# Interface replacements in a nanobody designed against ribosomal protein bS16c

The target is bS16c, a protein of the small subunit of the chloroplast ribosome in flowering plants (Mesangiospermae). Its site for the binder, a 115-residue nanobody, comprises a loop and the neighbouring helical surfaces.

Target sequence, possibly a single domain: MVKLRLKRCGKKQRAVYRIVAIDVRSRREGRDLRKVGFYDPIKKQTYLNVPAIFYFLEKGAQPTETVYDILSRAGVLEEFRLNQTKLKVKLMK

Starting nanobody: QLQLVESGGGLVQAGGSMRLSCAASRNIEYFESGWHRQAPGKQRELVAKIRFRRTDYADSVKGRFTISRDNTKNTVYLQMNSLKVEDTAVYYCAAIDLPRGESYWGQGTQVTVSS

Here is the predicted structure of the unmutated complex.
């Protein structure tokens, strides 16, 4: 199972967060991780690699609560759901 | 696909208590799960929902009903206390795959509150 989660990085006084995909069955640190975004809570800036996020969501990736909220507020989940509906209709033909 | 099966409904006297269970066919930890109800001649209405650690209730049931989830059993519960005749309805379990937005429903279980 792949999760989308925040990973804390940066300095103690200036923590920033990477949004990463992680395979929960993997024991190797960083081997299956892929950065799909960045969140700076101090500057309140969010950077999202939307194509990569869609790729993992299509594979059944499960966002944690915090990542879900980030993706929802950015409209990424709404866009993903719309794209999935269009793809399903197209494949049925 | 996700199958939801409700149980625990039945006949209960006003003022009584009842617990509904909704067994899911697979893990629903990342779903928004909930209970809806439909009384005869009325529209289906939301009763309670749970998403991660957040719960939400219809005003008509606040303080009397409690939704909870046991992710190890893939089961959602609705504890109903201080039941009223107005609570008589078919209760439906629902779950939404949060990232994908797909909805799933159970077949419903009857709750009848007698005076």

All structures here are predicted, and the binding outcomes are computed from them rather than measured. Numbering is sequential along each chain and follows no antibody scheme. Target residues are labelled as such, and all others are the binder's.

In the starting model, Y30 of CDR1 lies against target K3 and target loop residues Q62, P63 and T64. In CDR2, F52 rests on target T64, E65 and Y68, while R53 and R54 pair with acidic target side chains. CDR3 makes contact through L98, P99, R100 and E102. Each variant is made from, and compared with, the parent sequence, meaning the best design up to that point.

## Variant 1: R51→S/L98→D/R100→S

R51→S/L98→D/R100→S registers a decrease in predicted affinity. In the parent sequence, R51 grazes target Y68, L98 lies against that ring, and R100 hydrogen-bonds to the backbone of target L57 and A61. The variant has no reliable pose, so its contacts are unknown, but serine is probably too short to reach the backbone as R100 does.

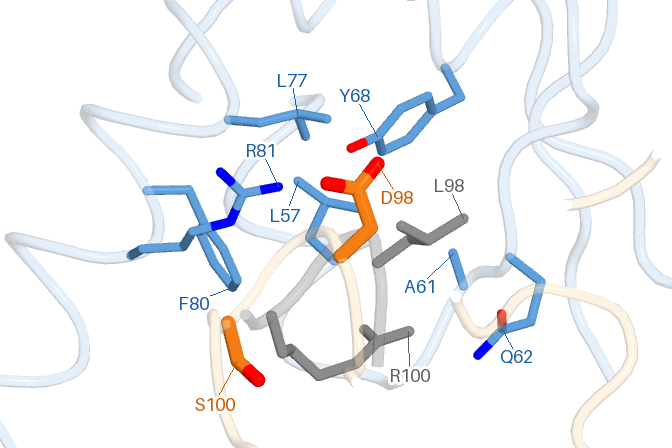
R100→S and L98→D overlaid on the parent pose, with old side chains in gray, new ones in orange and target residues, including L57, A61 and Y68, in blue. The close-ups each come from a single predicted structure, whose polar contacts are dashed; the discussion ignores those that don't recur across predictions.

## Variant 2: L98→I/R100→I

With L98→I/R100→I, the predicted affinity for the target falls. No dependable pose emerges. Isoleucine keeps position 98 hydrophobic, but at position 100 it removes the guanidinium group that donates hydrogen bonds to the target backbone, plausibly the greater loss.

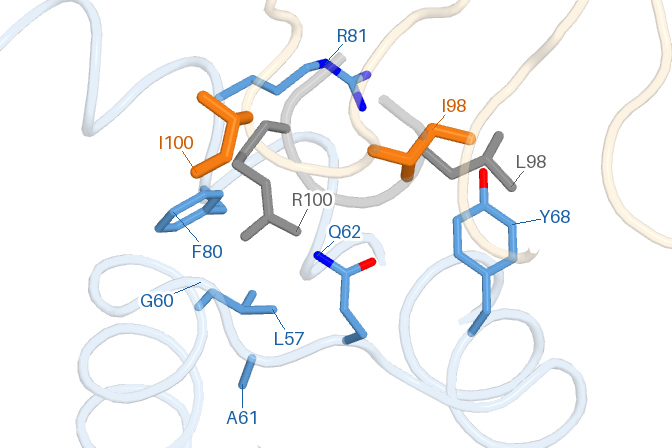
R100→I and L98→I near target L57, G60, A61 and Y68.

## Variant 3: F52→H/R100→A

For the F52→H/R100→A variant, we would expect weaker binding than for the parent sequence. Histidine offers a smaller, more polar ring where F52 covers target T64, E65 and Y68, and alanine lacks the reach of R100. Either could explain why the binder cannot be placed with confidence.

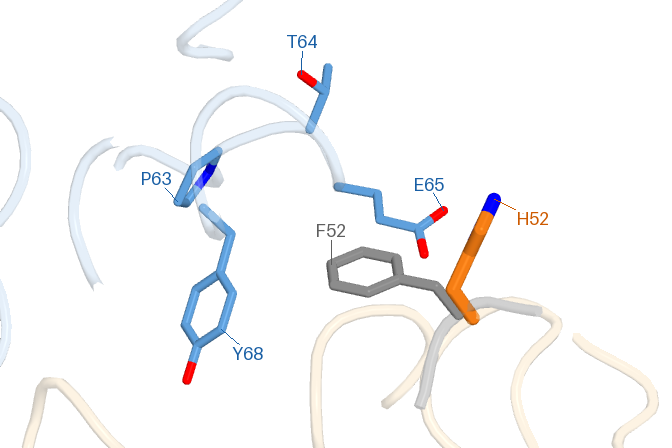
F52→H overlaid on the parent pose beside target T64, E65 and Y68.

## Variant 4: F52→L/R100→Q

With F52→L/R100→Q in place, the target is predicted to be engaged less well than by the parent sequence. The pose is again uncertain. Leucine lacks the flat face of F52, and glutamine, although a hydrogen-bond donor, is shorter than arginine and uncharged.

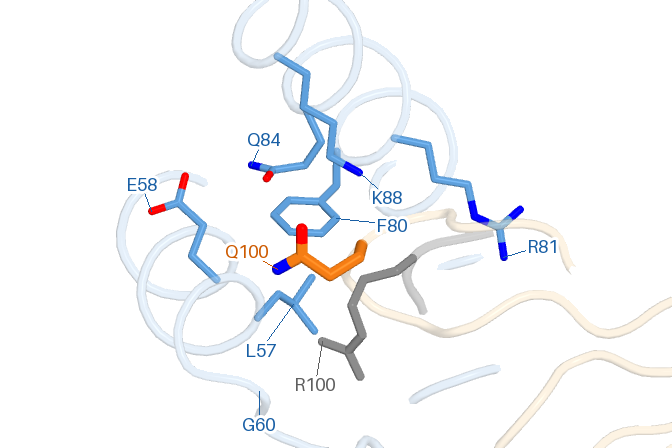
R100→Q with target L57, E58 and G60.

## Variant 5: Y30→F/P99→A

Y30→F/P99→A registers an increase in predicted affinity. F30 loses the hydrogen bond to target K3 and the contact with target T64, but stays against target K3, Q62 and P63 and adds target M1. A99 still touches target P63 and gains a backbone hydrogen bond to target R81, perhaps because removing proline lets CDR3 adjust. Both replacements are carried forward.

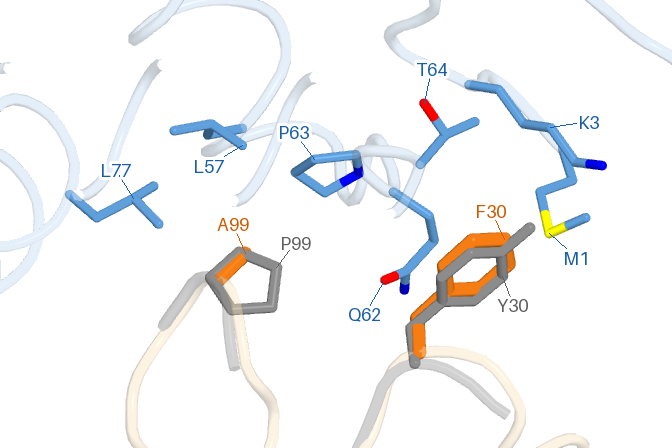
Y30→F and P99→A with target M1, K3, Q62 and P63.

## Variant 6: F52→Y/R100→Q

With F52→Y/R100→Q, the modelled affinity falls sharply. In the current parent sequence, R100 hydrogen-bonds to the target backbone at G60 as well as L57 and A61, an arrangement glutamine is unlikely to reproduce. Without a trustworthy pose, the effect of the added hydroxyl at position 52 remains open.

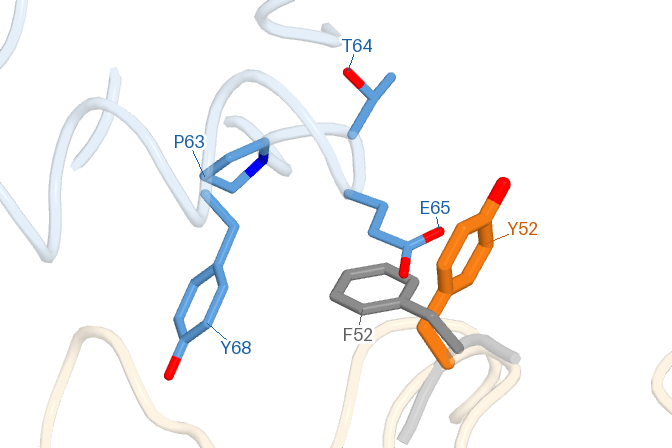
F52→Y overlaid on the parent pose near target T64, E65 and Y68.

## Variant 7: R100→E/E102→Q

For R100→E/E102→Q, we would expect much weaker binding than for the parent sequence. Glutamate at position 100 would bring negative charge toward target backbone carbonyls, which need donors. Glutamine at position 102 removes the charge that pairs with target K88. The variant adopts no convincing pose.

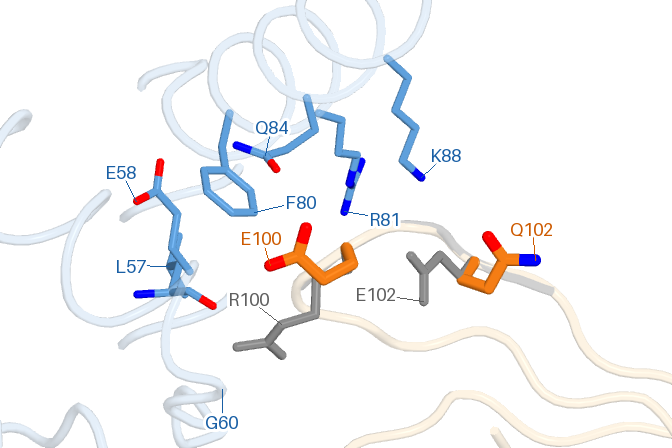
R100→E and E102→Q overlaid on the parent pose with target L57, G60 and K88.

## Variant 8: L98→E/R100→F

With L98→E/R100→F in place, modelled engagement of the target is far poorer, and no reliable pose is found. Glutamate puts a charge where leucine meets target Y68. Phenylalanine supplies bulk at position 100 but no side-chain hydrogen bonds, consistent with a need for arginine's donors there.

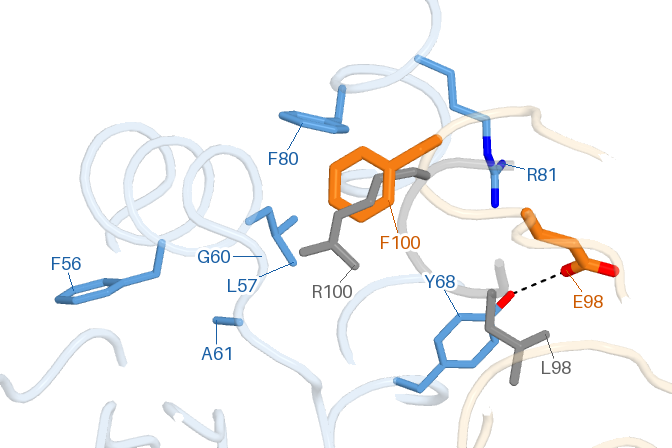
R100→F and L98→E with target L57, G60, A61 and Y68.

## Variant 9: F30→Y/L98→D

F30→Y/L98→D registers a gain in predicted affinity. The pose shifts: the restored Y30 lies on target Q62, P63 and Y68, no longer on target M1 and K3, and R51 gains a hydrogen bond to target Y68. D98 gives up leucine's packing on target Y68 and its backbone bond to target R81, which it now only brushes. A99 loses its hold on target P63 and R81.

These contacts do not readily explain the gain. L98→D also appears in variant 1, which suggests that the serines were the liability there. Y30 and D98 are carried forward.

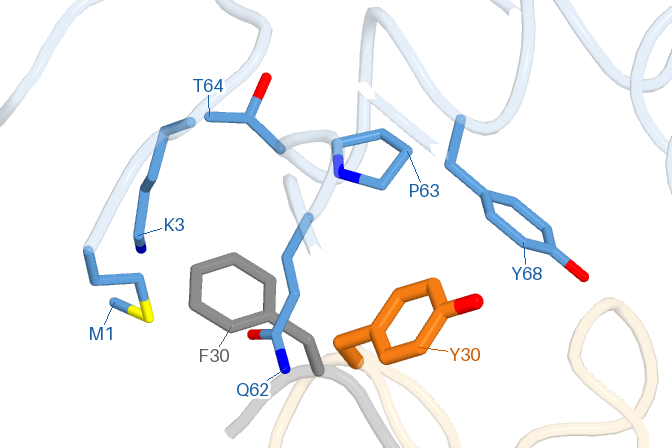
F30→Y with target K3, Q62, P63 and Y68.

## Variant 10: R26→P/R51→K/G101→N

With R26→P/R51→K/G101→N, the computed affinity drops steeply, and the pose is undetermined. Lysine keeps the charge of R51 but lacks its flat guanidinium, which may be needed to both pack against and hydrogen-bond to target Y68. R26 and G101 only skim target Q62 and K88, respectively, although adding proline or removing glycine could distort their loops.

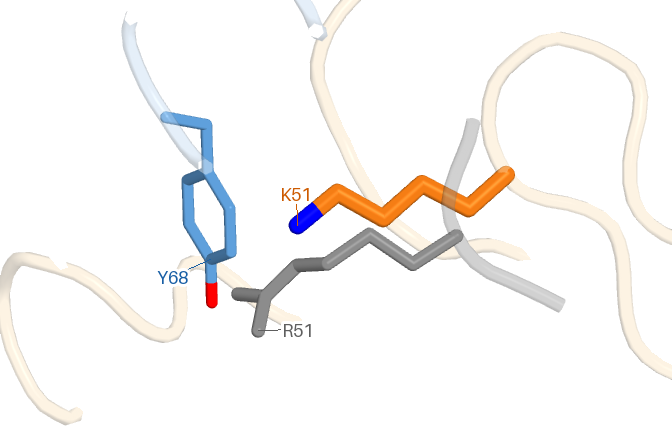
R51→K beside target Y68.

## Variant 11: Y30→F/G101→H

For the Y30→F/G101→H variant, binding is expected to be far weaker than for the parent sequence. No credible pose shows whether F30 keeps the tyrosine's contacts with target Q62, P63 and Y68. Since F30 is tolerated in variant 5, and variant 10 also removes G101, CDR3 may depend on glycine's flexibility. The hydroxyl of Y30 could also matter in the shifted pose.

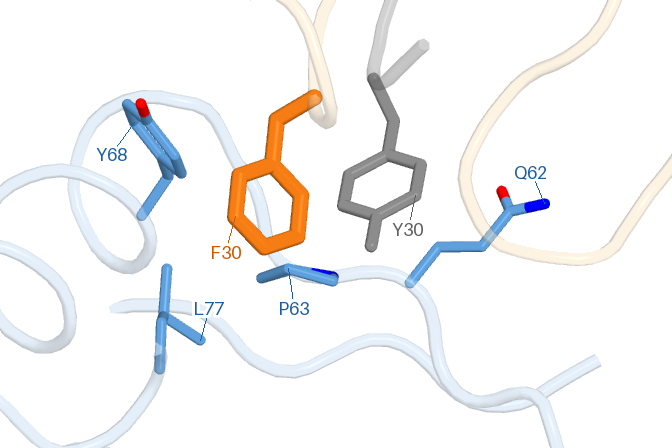
Y30→F near target Q62, P63 and Y68.

## Variant 12: I28→V/A99→I/E102→L

With I28→V/A99→I/E102→L in place, the target is predicted to be engaged better than by the parent sequence. Whereas A99 makes only glancing contacts, I99 fits against a hydrophobic patch formed by target L57, P63, Y68, L77 and F80. Elsewhere, D98 gains packing and a hydrogen bond with target Y68, Y30 leaves that ring, and R54 recovers a salt bridge to target E65.

Positions 28 and 102 have no persistent target contact before or after, so burial of I99 is the likeliest cause, though it is not tested alone. All three replacements are carried forward.

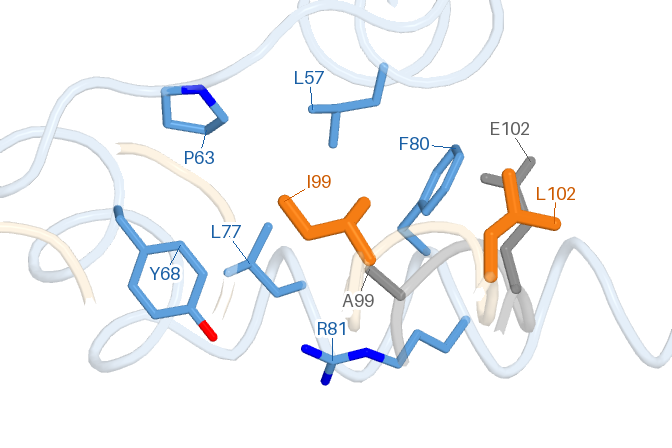
A99→I and E102→L with target L57, P63, Y68, L77 and F80.

## Variant 13: Y30→H/R54→K

Y30→H/R54→K registers a large decrease in predicted affinity. H30 keeps contact with target Q62 but loses target P63. K54 merely approaches target E65, whereas R54 forms salt bridges with both target E65 and D69, suggesting that arginine's reach and forked tip matter beyond its charge. D98 also stops packing against target Y68.

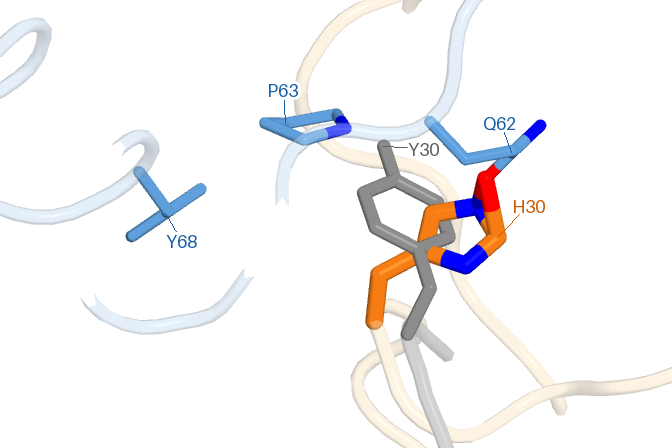
Y30→H with target Q62, P63 and Y68.

## Variant 14: Y30→P/R53→G

With Y30→P/R53→G, the predicted affinity falls substantially. P30, like histidine, retains target Q62 without target P63, and R100 loses its bond to the backbone of target G60. R53 has only marginal contact with target E65 to lose, so the missing aromatic ring or altered loop shapes seem likelier causes.

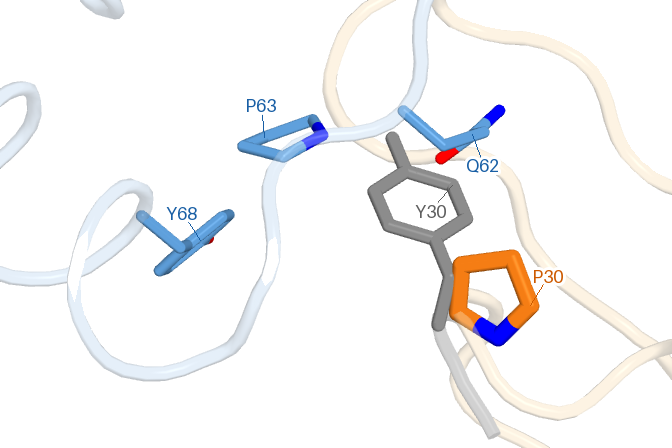
Y30→P beside target Q62, P63 and Y68.

## Variant 15: D98→L/I99→V/L102→E

For D98→L/I99→V/L102→E, we would expect far weaker binding than for the parent sequence. L98 preserves packing on target Y68 and the backbone bond to target R81, but cannot make aspartate's hydrogen bond to the former or salt bridge to the latter. The smaller V99 gains a backbone bond to target R81 yet no longer reaches target Y68 or L77.

E102 makes no lasting contact. Losses extend to Y30 packing on target P63 and to the hydrogen bonds from R51 to target Y68 and from R100 to target G60.

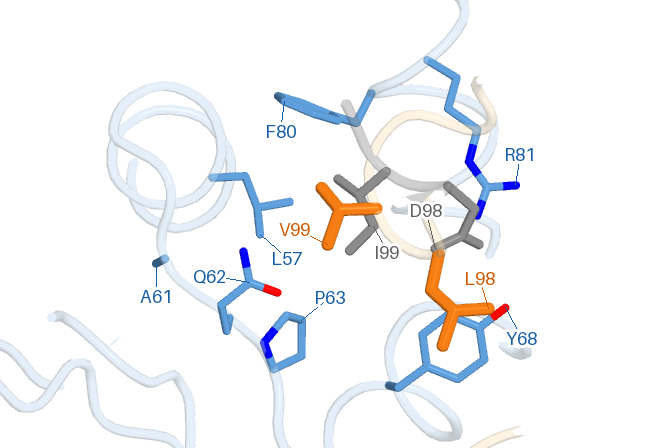
I99→V and D98→L with target L57, P63, Y68, F80 and R81.

## Variant 16: S33→T/D98→Y

With S33→T/D98→Y in place, predicted engagement of the target is much worse. Y98 hardly meets target Y68 and R81, both of which aspartate holds, and R100 loses its bond to target G60. Position 33 has no stable target contact in either form, so the bulky, neutral ring at position 98 is probably responsible.

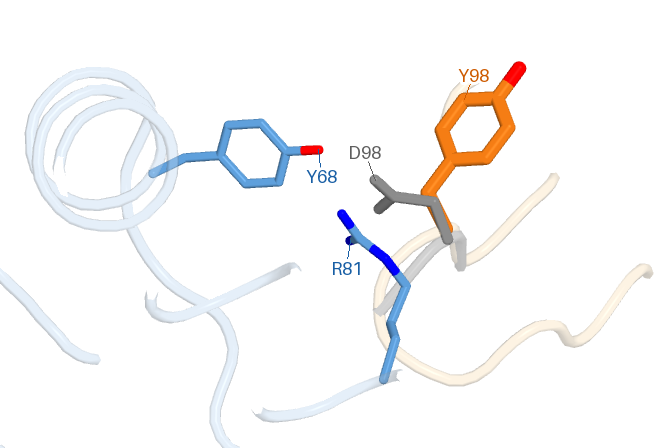
D98→Y with target Y68 and R81.

## Variant 17: V28→I/D98→L/I99→V

V28→I/D98→L/I99→V registers a large loss of predicted affinity. The contacts lost in variant 15 are lost again, although Y30 gains a hydrogen bond to target K3, and I28 stays off the interface. Because the two variants share only D98→L/I99→V, that pair is the probable cause, with the share of each unresolved.

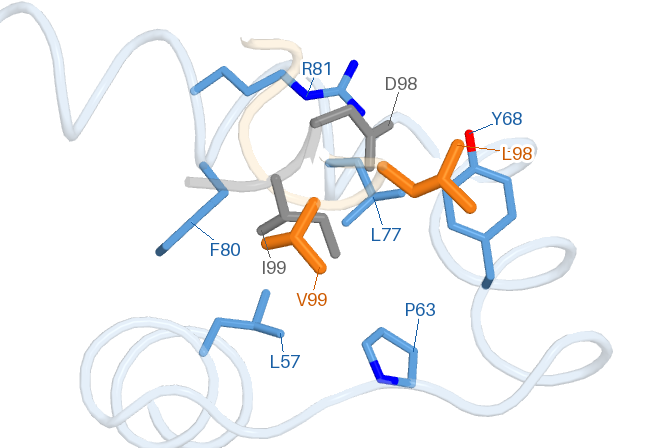
I99→V and D98→L near target Y68, L77, F80 and R81.

## Variant 18: Y30→D/D98→S/I99→L

With Y30→D/D98→S/I99→L, the modelled affinity declines sharply. S98 makes only faint contact with target Y68 and R81. L99 lies against target L77, F80 and R81 but leaves target L57, P63 and Y68, suggesting that branching matters as well as size.

D30 loses target P63, while it, R26 and the N27 backbone gain hydrogen bonds to target Q62. These apparently do not compensate, particularly as R54 also releases target E65 and R100 loses its bond to target G60.

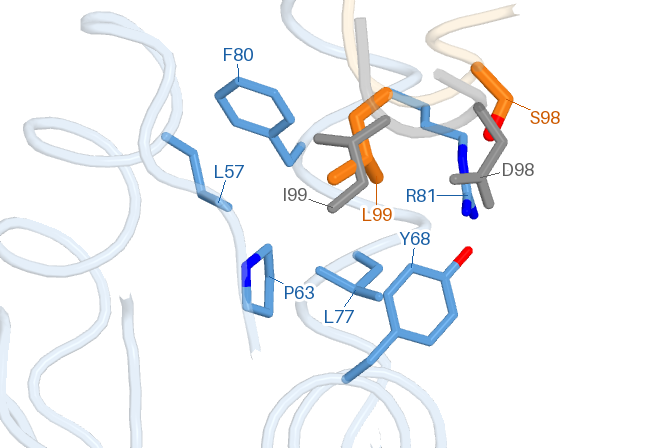
I99→L and D98→S with target L57, P63, Y68, L77, F80 and R81.

## Variant 19: Y30→Q/I99→Y

For the Y30→Q/I99→Y variant, expected binding is much weaker than for the parent sequence. Q30 keeps only target Q62. Y99 contacts target Y68 and F80 but not target L57, P63 or L77, as though too large to sit in the patch. D98 loses its hold on target Y68 and R54 its bridge to target E65, while the G101 backbone gains a hydrogen bond to target K88.

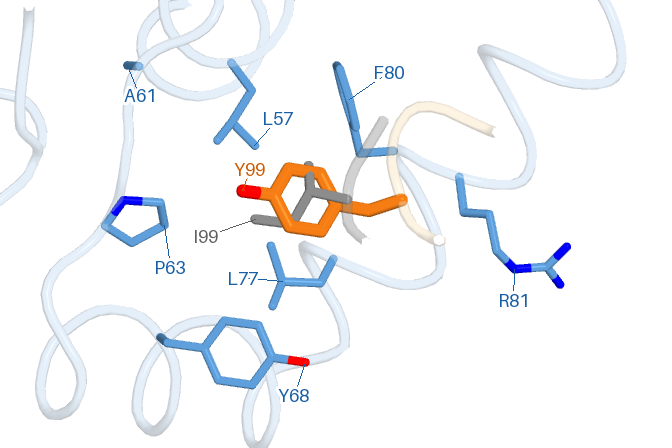
I99→Y with target L57, P63, Y68, L77 and F80.

## Final design and interface preferences

The best design overall is variant 12, which differs from the starting nanobody by I28→V/L98→D/P99→I/E102→L. It is predicted to bind far better than the start, and its interface is modelled with confidence.

Final sequence: QLQLVESGGGLVQAGGSMRLSCAASRNVEYFESGWHRQAPGKQRELVAKIRFRRTDYADSVKGRFTISRDNTKNTVYLQMNSLKVEDTAVYYCAAIDDIRGLSYWGQGTQVTVSS

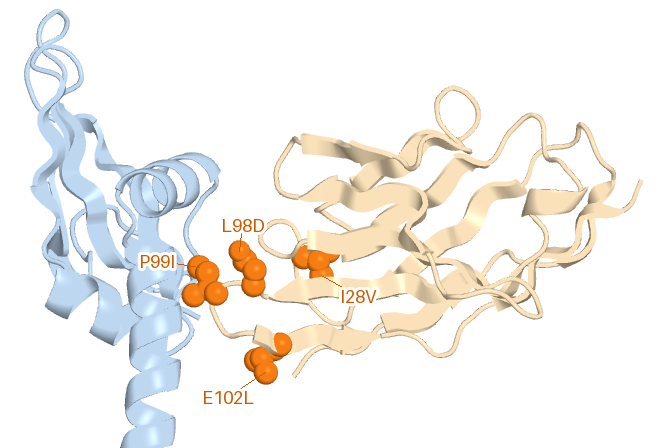
The final complex, with the target in pale blue, the binder in pale orange and side chains that differ from the start as orange spheres.

The predictions favor an interface centred on three adjacent CDR3 residues, although every variant combines replacements and individual preferences are therefore inferred. Position 98 suits a short acidic side chain that links target Y68 and R81. Position 99 suits isoleucine, which spans the hydrophobic patch of target L57, P63, Y68, L77 and F80. Position 100 suits arginine, which donates hydrogen bonds to the target backbone at L57, G60 and A61. Around this core, the models favor an aromatic ring such as Y30 on target Q62 and P63, R51 and F52 against target Y68, and R54 across target E65 and D69.

The predictions most consistently disfavor replacing R100, since every variant lacking it loses a reliable pose. They also argue against valine, leucine or tyrosine in place of I99, neutral residues at position 98 in the final pose, smaller or more polar residues at position 30, lysine in place of R51 or R54, and larger residues in place of G101.